Substitution notes on a nanobody against an ArnR1-like winged helix-turn-helix protein

The target is the ArnR1-like winged helix-turn-helix domain-containing protein from Thermoplasmata.

Target sequence: MADHHVMEKPDLYVVSRLLDRLWRQNGPMLKTRLQVASNINYDVFKKYLVWMTEHGLVRIEDSDDGHERVVLTQKGEQAYAKLINWINEVIHNRAPT

Starting nanobody, numbered sequentially from its first residue: DVQLVESGGGLVQAGGSLRLSCAASGFTFSDSTMYWGRQAPGKGREWVSGIFPEGNITAYASSVKGRFTISRDNAKNTLYLQMNNLKPEDTALYYCVKRDYYYDDYTGKEKQIDYWGQGTQVTVSS

Structure prediction before any mutation:
């Protein structure tokens, strides 16, 4: 129980980047490929993956080849869209649409 | 009923350009995330590009990034793919895709379901 108190306030840019990589992938993404594509060290990546799984943003699937894959959920896609829309409105100083 | 009708394919020389269109009906197009997919002969389906409802967020497969541009016109319920600097490996049947999600009572899990059009053939000669 001790370790999940460490991830109570995740960096939303990290969450957004992980969701972005999954959104740009057709179907399940190899866990190792996601970690490399997100440019996050392994220990940090594991903590975010646990947090995102607990909050229903992604699922972990075993496949016939013995490798784990990460799958974006509908909740995860919707969270990604909200995060990106907020960034566009705030960072780009544009009127909401 | 969801309907997706692609057009604009054809035969083109390597280095050439094509613009694909997809006329959409039977759902609220302006609320939907849309994709282009493709299937080369003897191969599985490949995701090519995606676009969010507002058109401000796009993504591309690495094999087409910098050459292909996805766009949408929500007033016309139409999705587009501008394809430049075409290569023989781009030869495929290109599909307009609407991705949806539903709860599958039999498995007790959320399932992703894709609605695919009939496709438009793109053939790139060397």
């Amino acid at each position: 129980m001790a370790d999940h108190h460490v991830m109570e306030k995740p960096d939303l840019y990290v969450v957004s980047r992980l969701l972005d990589r999954l959104w740009r992938q057709n179907g399940p993404m190899l866990k190792t490929r996601l970690q490399v594509a997100s440019n996050i060290n392994y220990d940090v990546f594991k903590k975010y993956l646990v947090w995102m799984t607990e909050h229903g943003l992604v699922r972990i699937e075993d496949s016939d080849d013995g490798h784990e894959r990460v799958v974006l959920t509908q909740k995860g896609e919707q969270a990604y869209a909200k995060l990106i829309n907020w960034i566009n409105e705030v960072i780009h100083n544009r009127a909401p649409t | 009923d969801v309907q997706l009708v692609e057009s604009g394919g054809g035969l083109v020389q390597a280095g050439g350009s094509l613009r694909l269109s997809c006329a959409a009906s039977g759902f609220t197009f302006s609320d939907s995330t849309m994709y282009w997919g493709r299937q080369a002969p003897g191969k599985g389906r490949e995701w090519v590009s995606g676009i969010f409802p507002e058109g401000n967020i796009t993504a591309y497969a690495s094999s087409v990034k910098g050459r292909f541009t996805i766009s949408r016109d929500n007033a016309k319920n139409t999705l587009y793919l501008q394809m430049n600097n075409l290569k023989p490996e781009d030869t495929a049947l290109y599909y307009c895709v609407k991705r949806d999600y539903y709860y599958d009572d039999y498995t007790g899990k959320e399932k992703q379901i894709d609605y695919w059009g009939q496709g438009t053939q793109v053939t790139v000669s060397s």

Structures and outcomes alike are computed here, not measured: every verdict on binding is a forecast read from a modelled interface.

1. The first variant carries T58->K, in the binder's CDR2. It ranks higher than the starting design, a predicted gain, and becomes the running best. T58 only grazes W23 and R24 on a target helix, and K58 grazes W23 alone. The one new contact is nearby, where the binder's N56 now packs against T97, the target's last residue. Lysine is longer than threonine and positively charged, but contacts this faint do not really explain the gain.

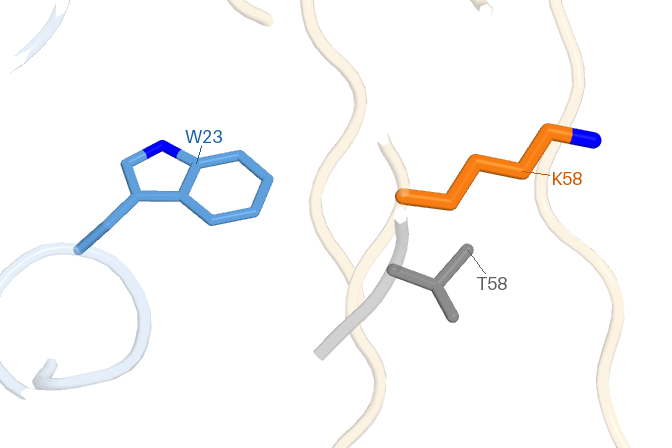
Close-up of T58->K, with the old side chain in gray, the new one in orange and the target's W23 in blue. Dashes in these pictures mark polar contacts in a single prediction; only those that persist from model to model count as bonds in the text.

2. Two CDR2 substitutions come together next: E54->Q + N56->T. The prediction is level with the running best, which stays as it was. E54 had only a glancing contact with T97, and Q54 has no steady one. N56 gives up more: its side-chain H-bond to N85, its packing on P96 and T97, and its backbone H-bond to T97. T56 merely brushes T97. Elsewhere, the binder's R99 gains a side-chain H-bond to the backbone of W23, which may offset part of that loss. Since the two changes arrive as a pair, their separate effects are unknown.

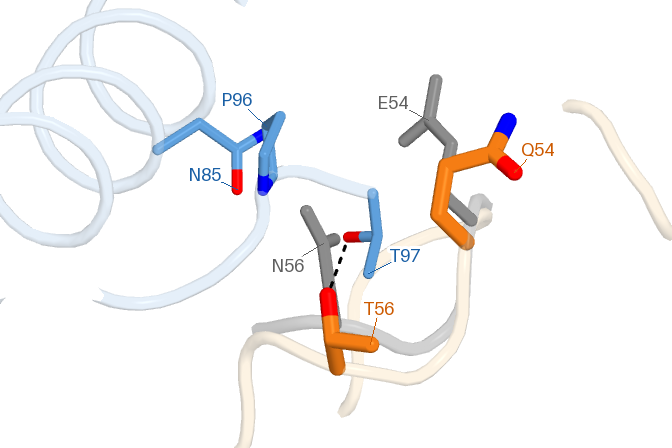
Close-up of E54->Q and N56->T, with the target's N85, P96 and T97.

3. This variant joins I51->R + F52->V, neighbours in CDR2. It ranks lower, a plain predicted loss, and is not carried forward. In the running best, I51 touches W23 lightly while F52 packs on W23, E77, Y80 and A81, a largely nonpolar patch of target helix. The model gives no dependable placement for the variant, so its new contacts cannot be read. Valine is smaller than phenylalanine and has no ring, so it probably fills that patch less well, though the charged R51 may be equally to blame.

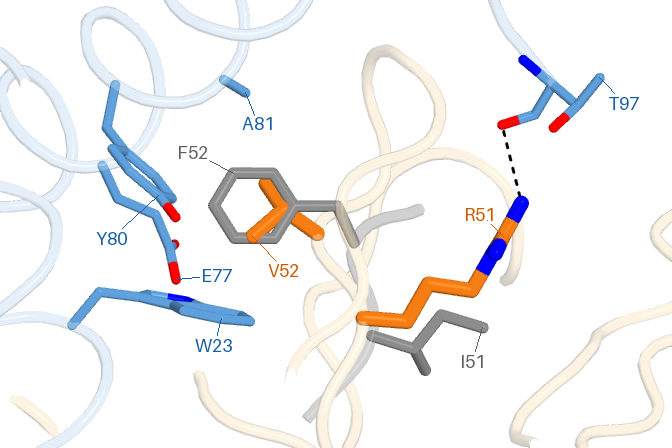
Close-up of I51->R and F52->V, with the target's W23, E77, Y80, A81 and T97.

4. T33->H is a single substitution in CDR1. It ranks lower than the running best, a predicted loss, and is set aside. T33 packs on W23 and E77 and also makes an H-bond to E77. With histidine there, the model does not settle on a trustworthy arrangement. Histidine is considerably bulkier than threonine, and one inference is that the ring does not fit easily among the neighbours present in this design.

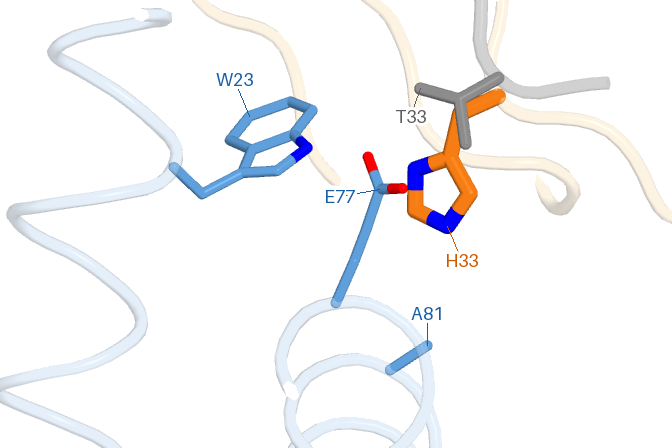
Close-up of T33->H, with the target's W23, E77 and A81.

5. Here N56->L in CDR2 is combined with E110->N in CDR3. The predicted loss is large, and the running best stands. N56 holds N85 by a side-chain H-bond and also meets P96 and T97. E110 packs on T73, makes a side-chain H-bond to the backbone of Q74, and uses its own backbone to H-bond R59. The variant's pose is too uncertain to show what replaces any of this. Leucine's side chain cannot form H-bonds, which may matter at position 56, but the pair does not show which change costs more.

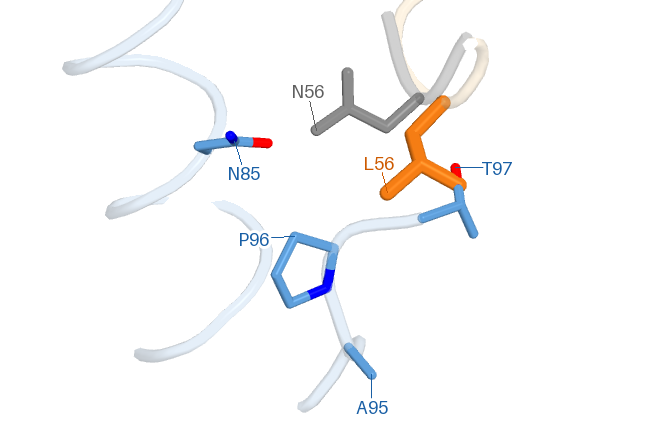
Close-up of N56->L, the variant laid onto the earlier design's pose, with the target's N85, A95, P96 and T97.

6. Y35->H is a single substitution in CDR1. This variant ranks higher, a predicted gain, and it becomes the running best. Y35 had no steady contact with the target, whereas H35 packs on W23. Other binder residues shift too: W47 now packs on Q25, R99 makes a side-chain H-bond to the backbone of W23, and Q112 makes one to the backbone of G27. N56 loses its packing on T97. A smaller aromatic ring at position 35 may let this part of the binder sit closer to W23.

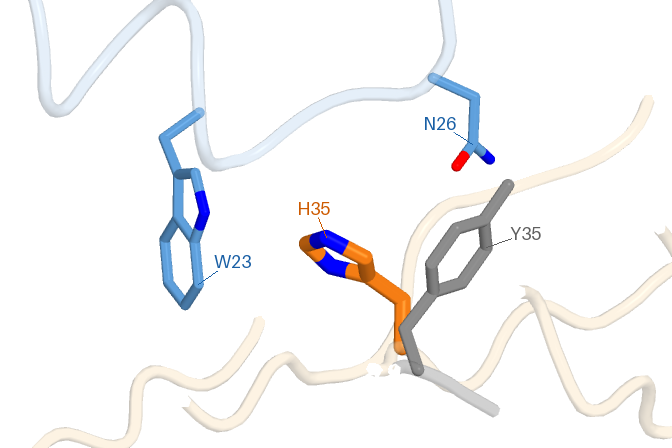
Close-up of Y35->H, with the target's W23 and N26.

7. N56->L now stands alone, on the design that carries K58 and H35. It ranks lower, a predicted loss, and the running best does not change. N56 makes a side-chain H-bond to N85; L56 has only a slight touch on T97. The likely reason is that nonpolar leucine cannot replace a polar contact with an asparagine.

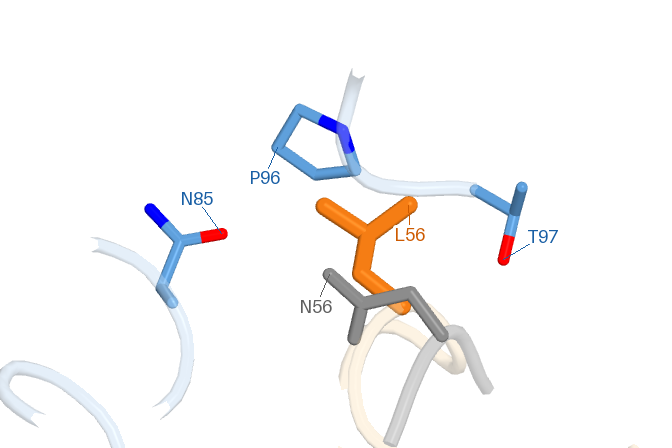
Close-up of N56->L, with the target's N85, P96 and T97.

8. E110->N is also tested by itself, in CDR3. It too is a predicted loss, and the running best is kept. N110 retains the backbone H-bond to R59, but the packing on T73 and the side-chain H-bond to the backbone of Q74 both disappear. Contacts made by other binder residues go as well: W47 on Q25, W116 on N26, and Q112 to the backbone of G27. Asparagine is shorter than glutamate, so it probably falls short of Q74.

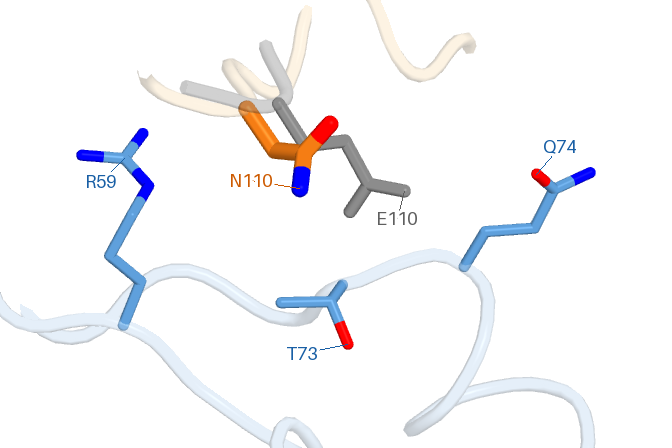
Close-up of E110->N, with the target's R59, T73 and Q74.

9. F52->Y adds one hydroxyl group to a CDR2 side chain. The result is a large predicted loss, and the variant is dropped. F52 packs on W23, E77, Y80 and A81, but no reliable pose emerges for Y52. A plausible reading is that the added polar group is poorly accommodated in a contact that is mostly nonpolar.

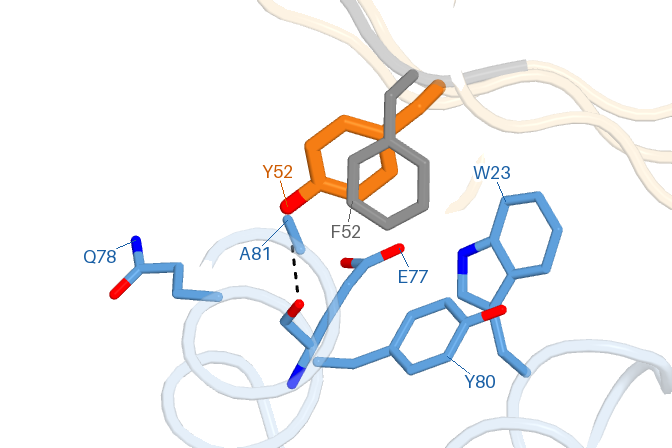
Close-up of F52->Y, with the target's W23, E77, Q78, Y80 and A81.

10. T33->H in CDR1 is paired with I57->F in CDR2. The pair ranks far higher, a large predicted gain, and becomes the running best. H33 now makes an H-bond to W23 and packs on E77, in place of threonine's packing on both and H-bond to E77. F57 packs on I84, where I57 had also met A81 and N85. Around them, F52 gains I84 but loses E77, A59 loses W23, and D114 gains a side-chain H-bond to the backbone of G27. T33->H alone was a loss on an earlier design, one that still had Y35. The difference may therefore come from F57, from H35 or from both; the aromatic F57 offers a broad nonpolar face to I84, but its own share is not isolated.

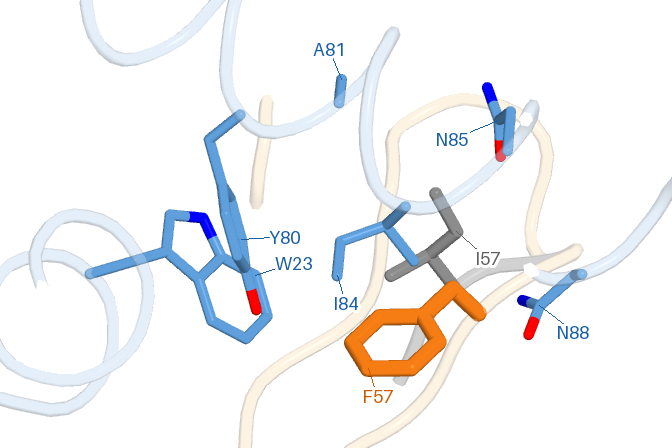
Close-up of I57->F, with the target's W23, Y80, A81, I84, N85 and N88.

11. Two CDR3 positions change at once: R99->V + D114->N. The variant ranks far lower, and the running best remains in place. R99 makes a side-chain H-bond to the backbone of Q25, and D114 makes one to the backbone of G27. No firm pose is available for V99 or N114. Valine's side chain is nonpolar and cannot form the H-bond that R99 makes, which may account for part of the predicted loss; how much N114 adds is unknown.

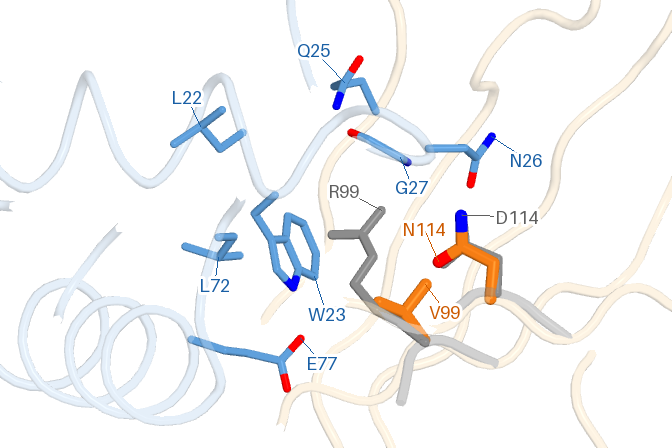
Close-up of R99->V and D114->N, the variant laid onto the earlier design's pose, with the target's L22, W23, Q25, N26, G27, L72 and E77.

12. E110->Q exchanges a charged CDR3 side chain for a neutral one of nearly the same size. It ranks about level with the running best, which is retained. Every contact at this position survives: the backbone H-bond to R59, the packing on T73 and the side-chain H-bond to the backbone of Q74. The negative charge therefore appears to matter less than a polar side chain of this length.

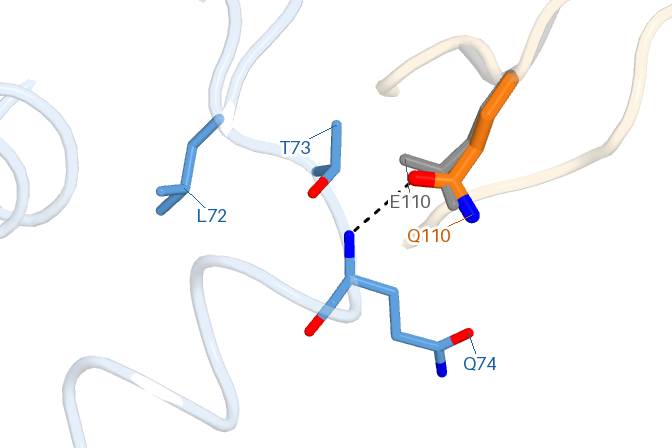
Close-up of E110->Q, with the target's L72, T73 and Q74.

13. R99->K keeps a positive charge in CDR3 on a different side chain. The prediction barely moves, and the running best is unchanged. K99 keeps the side-chain H-bond to the backbone of Q25 and adds packing on W23. Against that, W47 loses Q25, and Q112 loses its side-chain H-bond to the backbone of L72. Both residues are long and positively charged, which probably explains why one can stand in for the other.

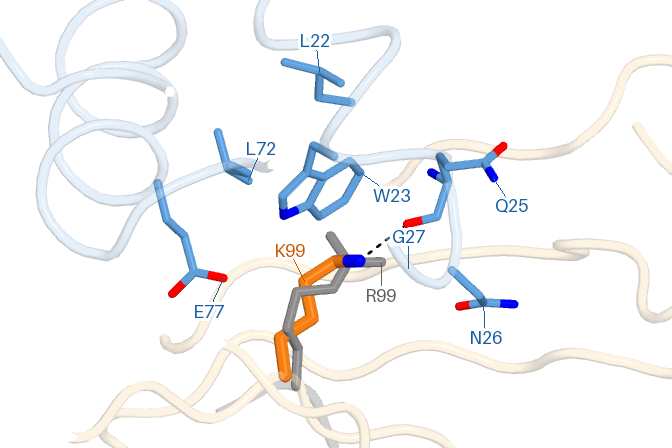
Close-up of R99->K, with the target's L22, W23, Q25, N26, G27, L72 and E77.

14. G50->F + F57->I changes two CDR2 positions. It is a large predicted loss, and neither substitution is carried forward. G50 lies lightly against W23, and F57 packs on I84; the variant has no pose firm enough to compare. Phenylalanine adds much bulk where glycine has no side chain, so crowding near W23 is a reasonable suspicion. Losing the ring at position 57 may also contribute, and the pair cannot separate the two.

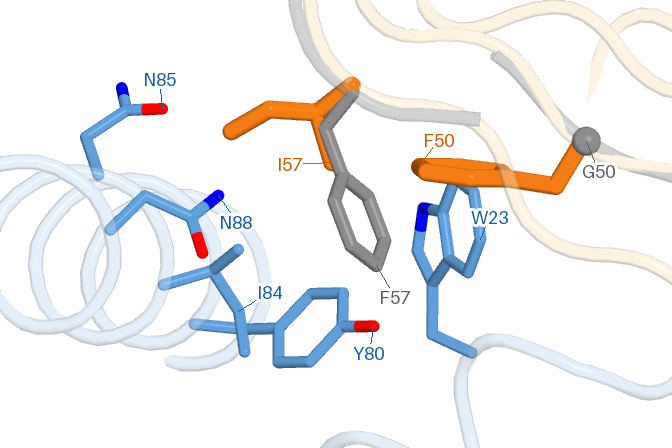
Close-up of G50->F and F57->I, the variant laid onto the earlier design's pose, with the target's W23, Y80, I84, N85 and N88.

15. G50->L in CDR2 is joined by Y101->R in CDR3. This variant also ranks far lower, leaving the running best as it was. Y101 packs on T73, Q74 and E77 and makes an H-bond to E77, while G50 only skims W23. The new side chains have no dependable placement. Arginine is not aromatic, and leucine adds bulk at a glycine; either could be responsible.

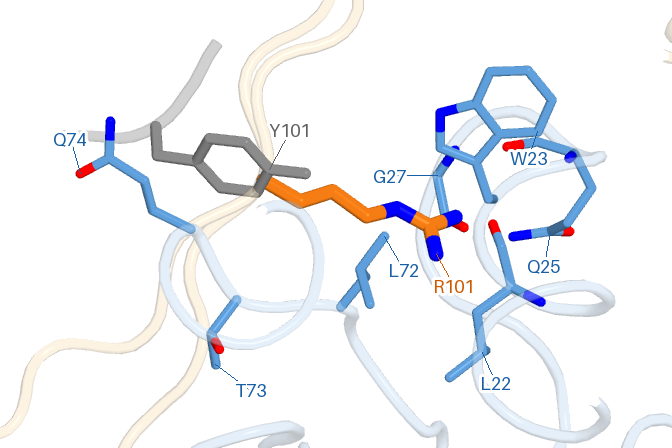
Close-up of Y101->R, the variant laid onto the earlier design's pose, with the target's L22, W23, Q25, G27, L72, T73 and Q74.

16. Y101->K is tested alone. The predicted loss is again large, and the variant is not kept. K101 still packs on Q74 but gives up T73 and E77, including the H-bond to E77. E110 loses its packing on T73 and its side-chain H-bond to the backbone of Q74, and W47 loses Q25; D114 packing on N26 is the only gain. Lysine's positive charge does not seem to make up for the missing aromatic ring, even with the acidic E77 close by.

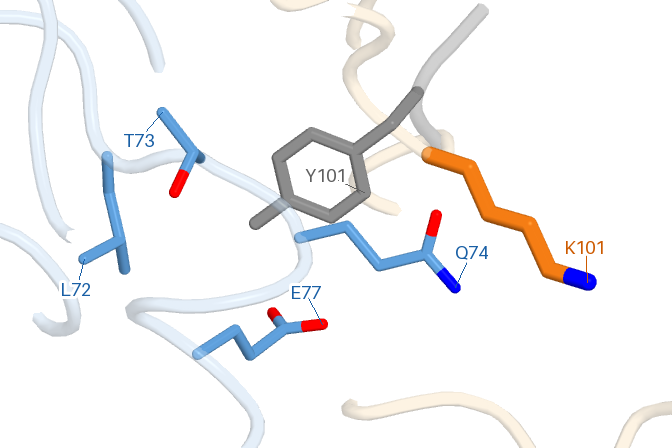
Close-up of Y101->K, with the target's L72, T73, Q74 and E77.

17. Y101->W + D114->Q changes two CDR3 positions. The pair ranks higher, a predicted gain, and becomes the running best. W101 keeps the packing on T73, Q74 and E77, and exchanges the H-bond to E77 for a side-chain H-bond to the backbone of L72. Q114 loses D114's H-bond to the backbone of G27 but packs on N26. V97 also packs on N26, and R99 adds packing on W23 and an H-bond to N26. Tryptophan's larger aromatic surface suits the packing seen at position 101, though the gain belongs to the pair.

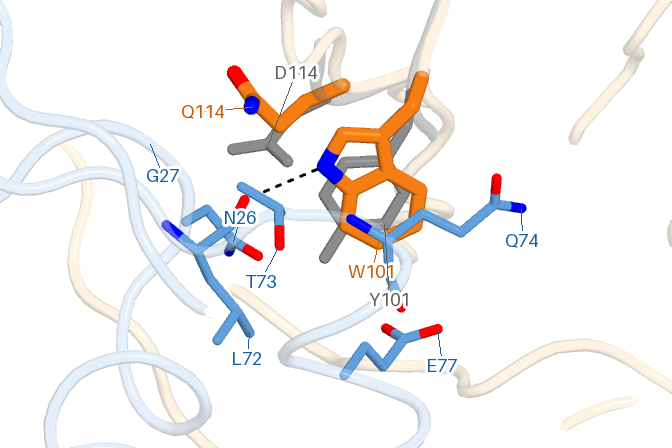
Close-up of Y101->W and D114->Q, with the target's N26, G27, L72, T73, Q74 and E77.

The last variant is the overall best, and it ranks far higher than the starting design. It carries T33->H, Y35->H, I57->F, T58->K, Y101->W and D114->Q.

Final design: DVQLVESGGGLVQAGGSLRLSCAASGFTFSDSHMHWGRQAPGKGREWVSGIFPEGNFKAYASSVKGRFTISRDNAKNTLYLQMNNLKPEDTALYYCVKRDWYYDDYTGKEKQIQYWGQGTQVTVSS

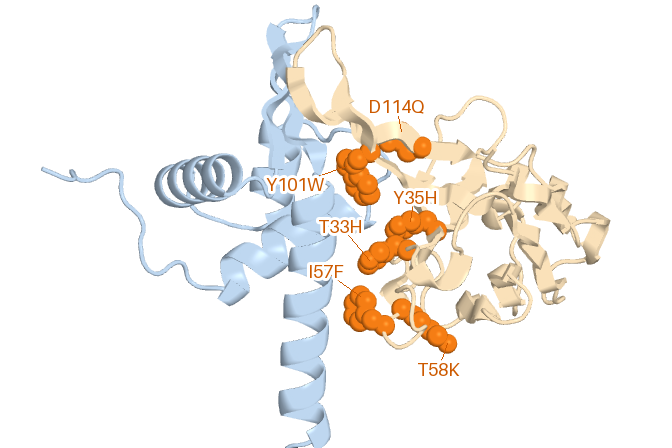
The whole final complex, target pale blue and binder pale orange, with the side chains that differ from the start shown as orange spheres.

What this target wants from a binder, as far as the predictions go, is an aromatic cluster around W23 and the helix running from E77 to N85, framed by polar contacts. Position 52 favors phenylalanine: tyrosine alone ranks far lower, and valine loses in a pair. Position 35 favors histidine over tyrosine. Histidine at 33 and phenylalanine at 57 do well together, but histidine at 33 loses on the earlier design, so it seems to depend on its neighbours. Lysine at 58 helps for reasons the contacts leave open.

In CDR3, position 101 calls for an aromatic side chain. Lysine alone costs a great deal, arginine loses in a pair, and tryptophan gains alongside Q114. Position 99 favors a long, positively charged side chain, arginine or lysine; valine appears only in a losing pair. Position 110 accepts glutamate or glutamine, while the shorter asparagine loses contacts and rank. Position 56 is best kept polar: leucine loses, whereas threonine holds level beside Q54 even without the H-bond to N85.

The predictions advise against bulk at G50, although both tests there included a second change. Position 114 remains open, since asparagine and glutamine were each tried only with a partner.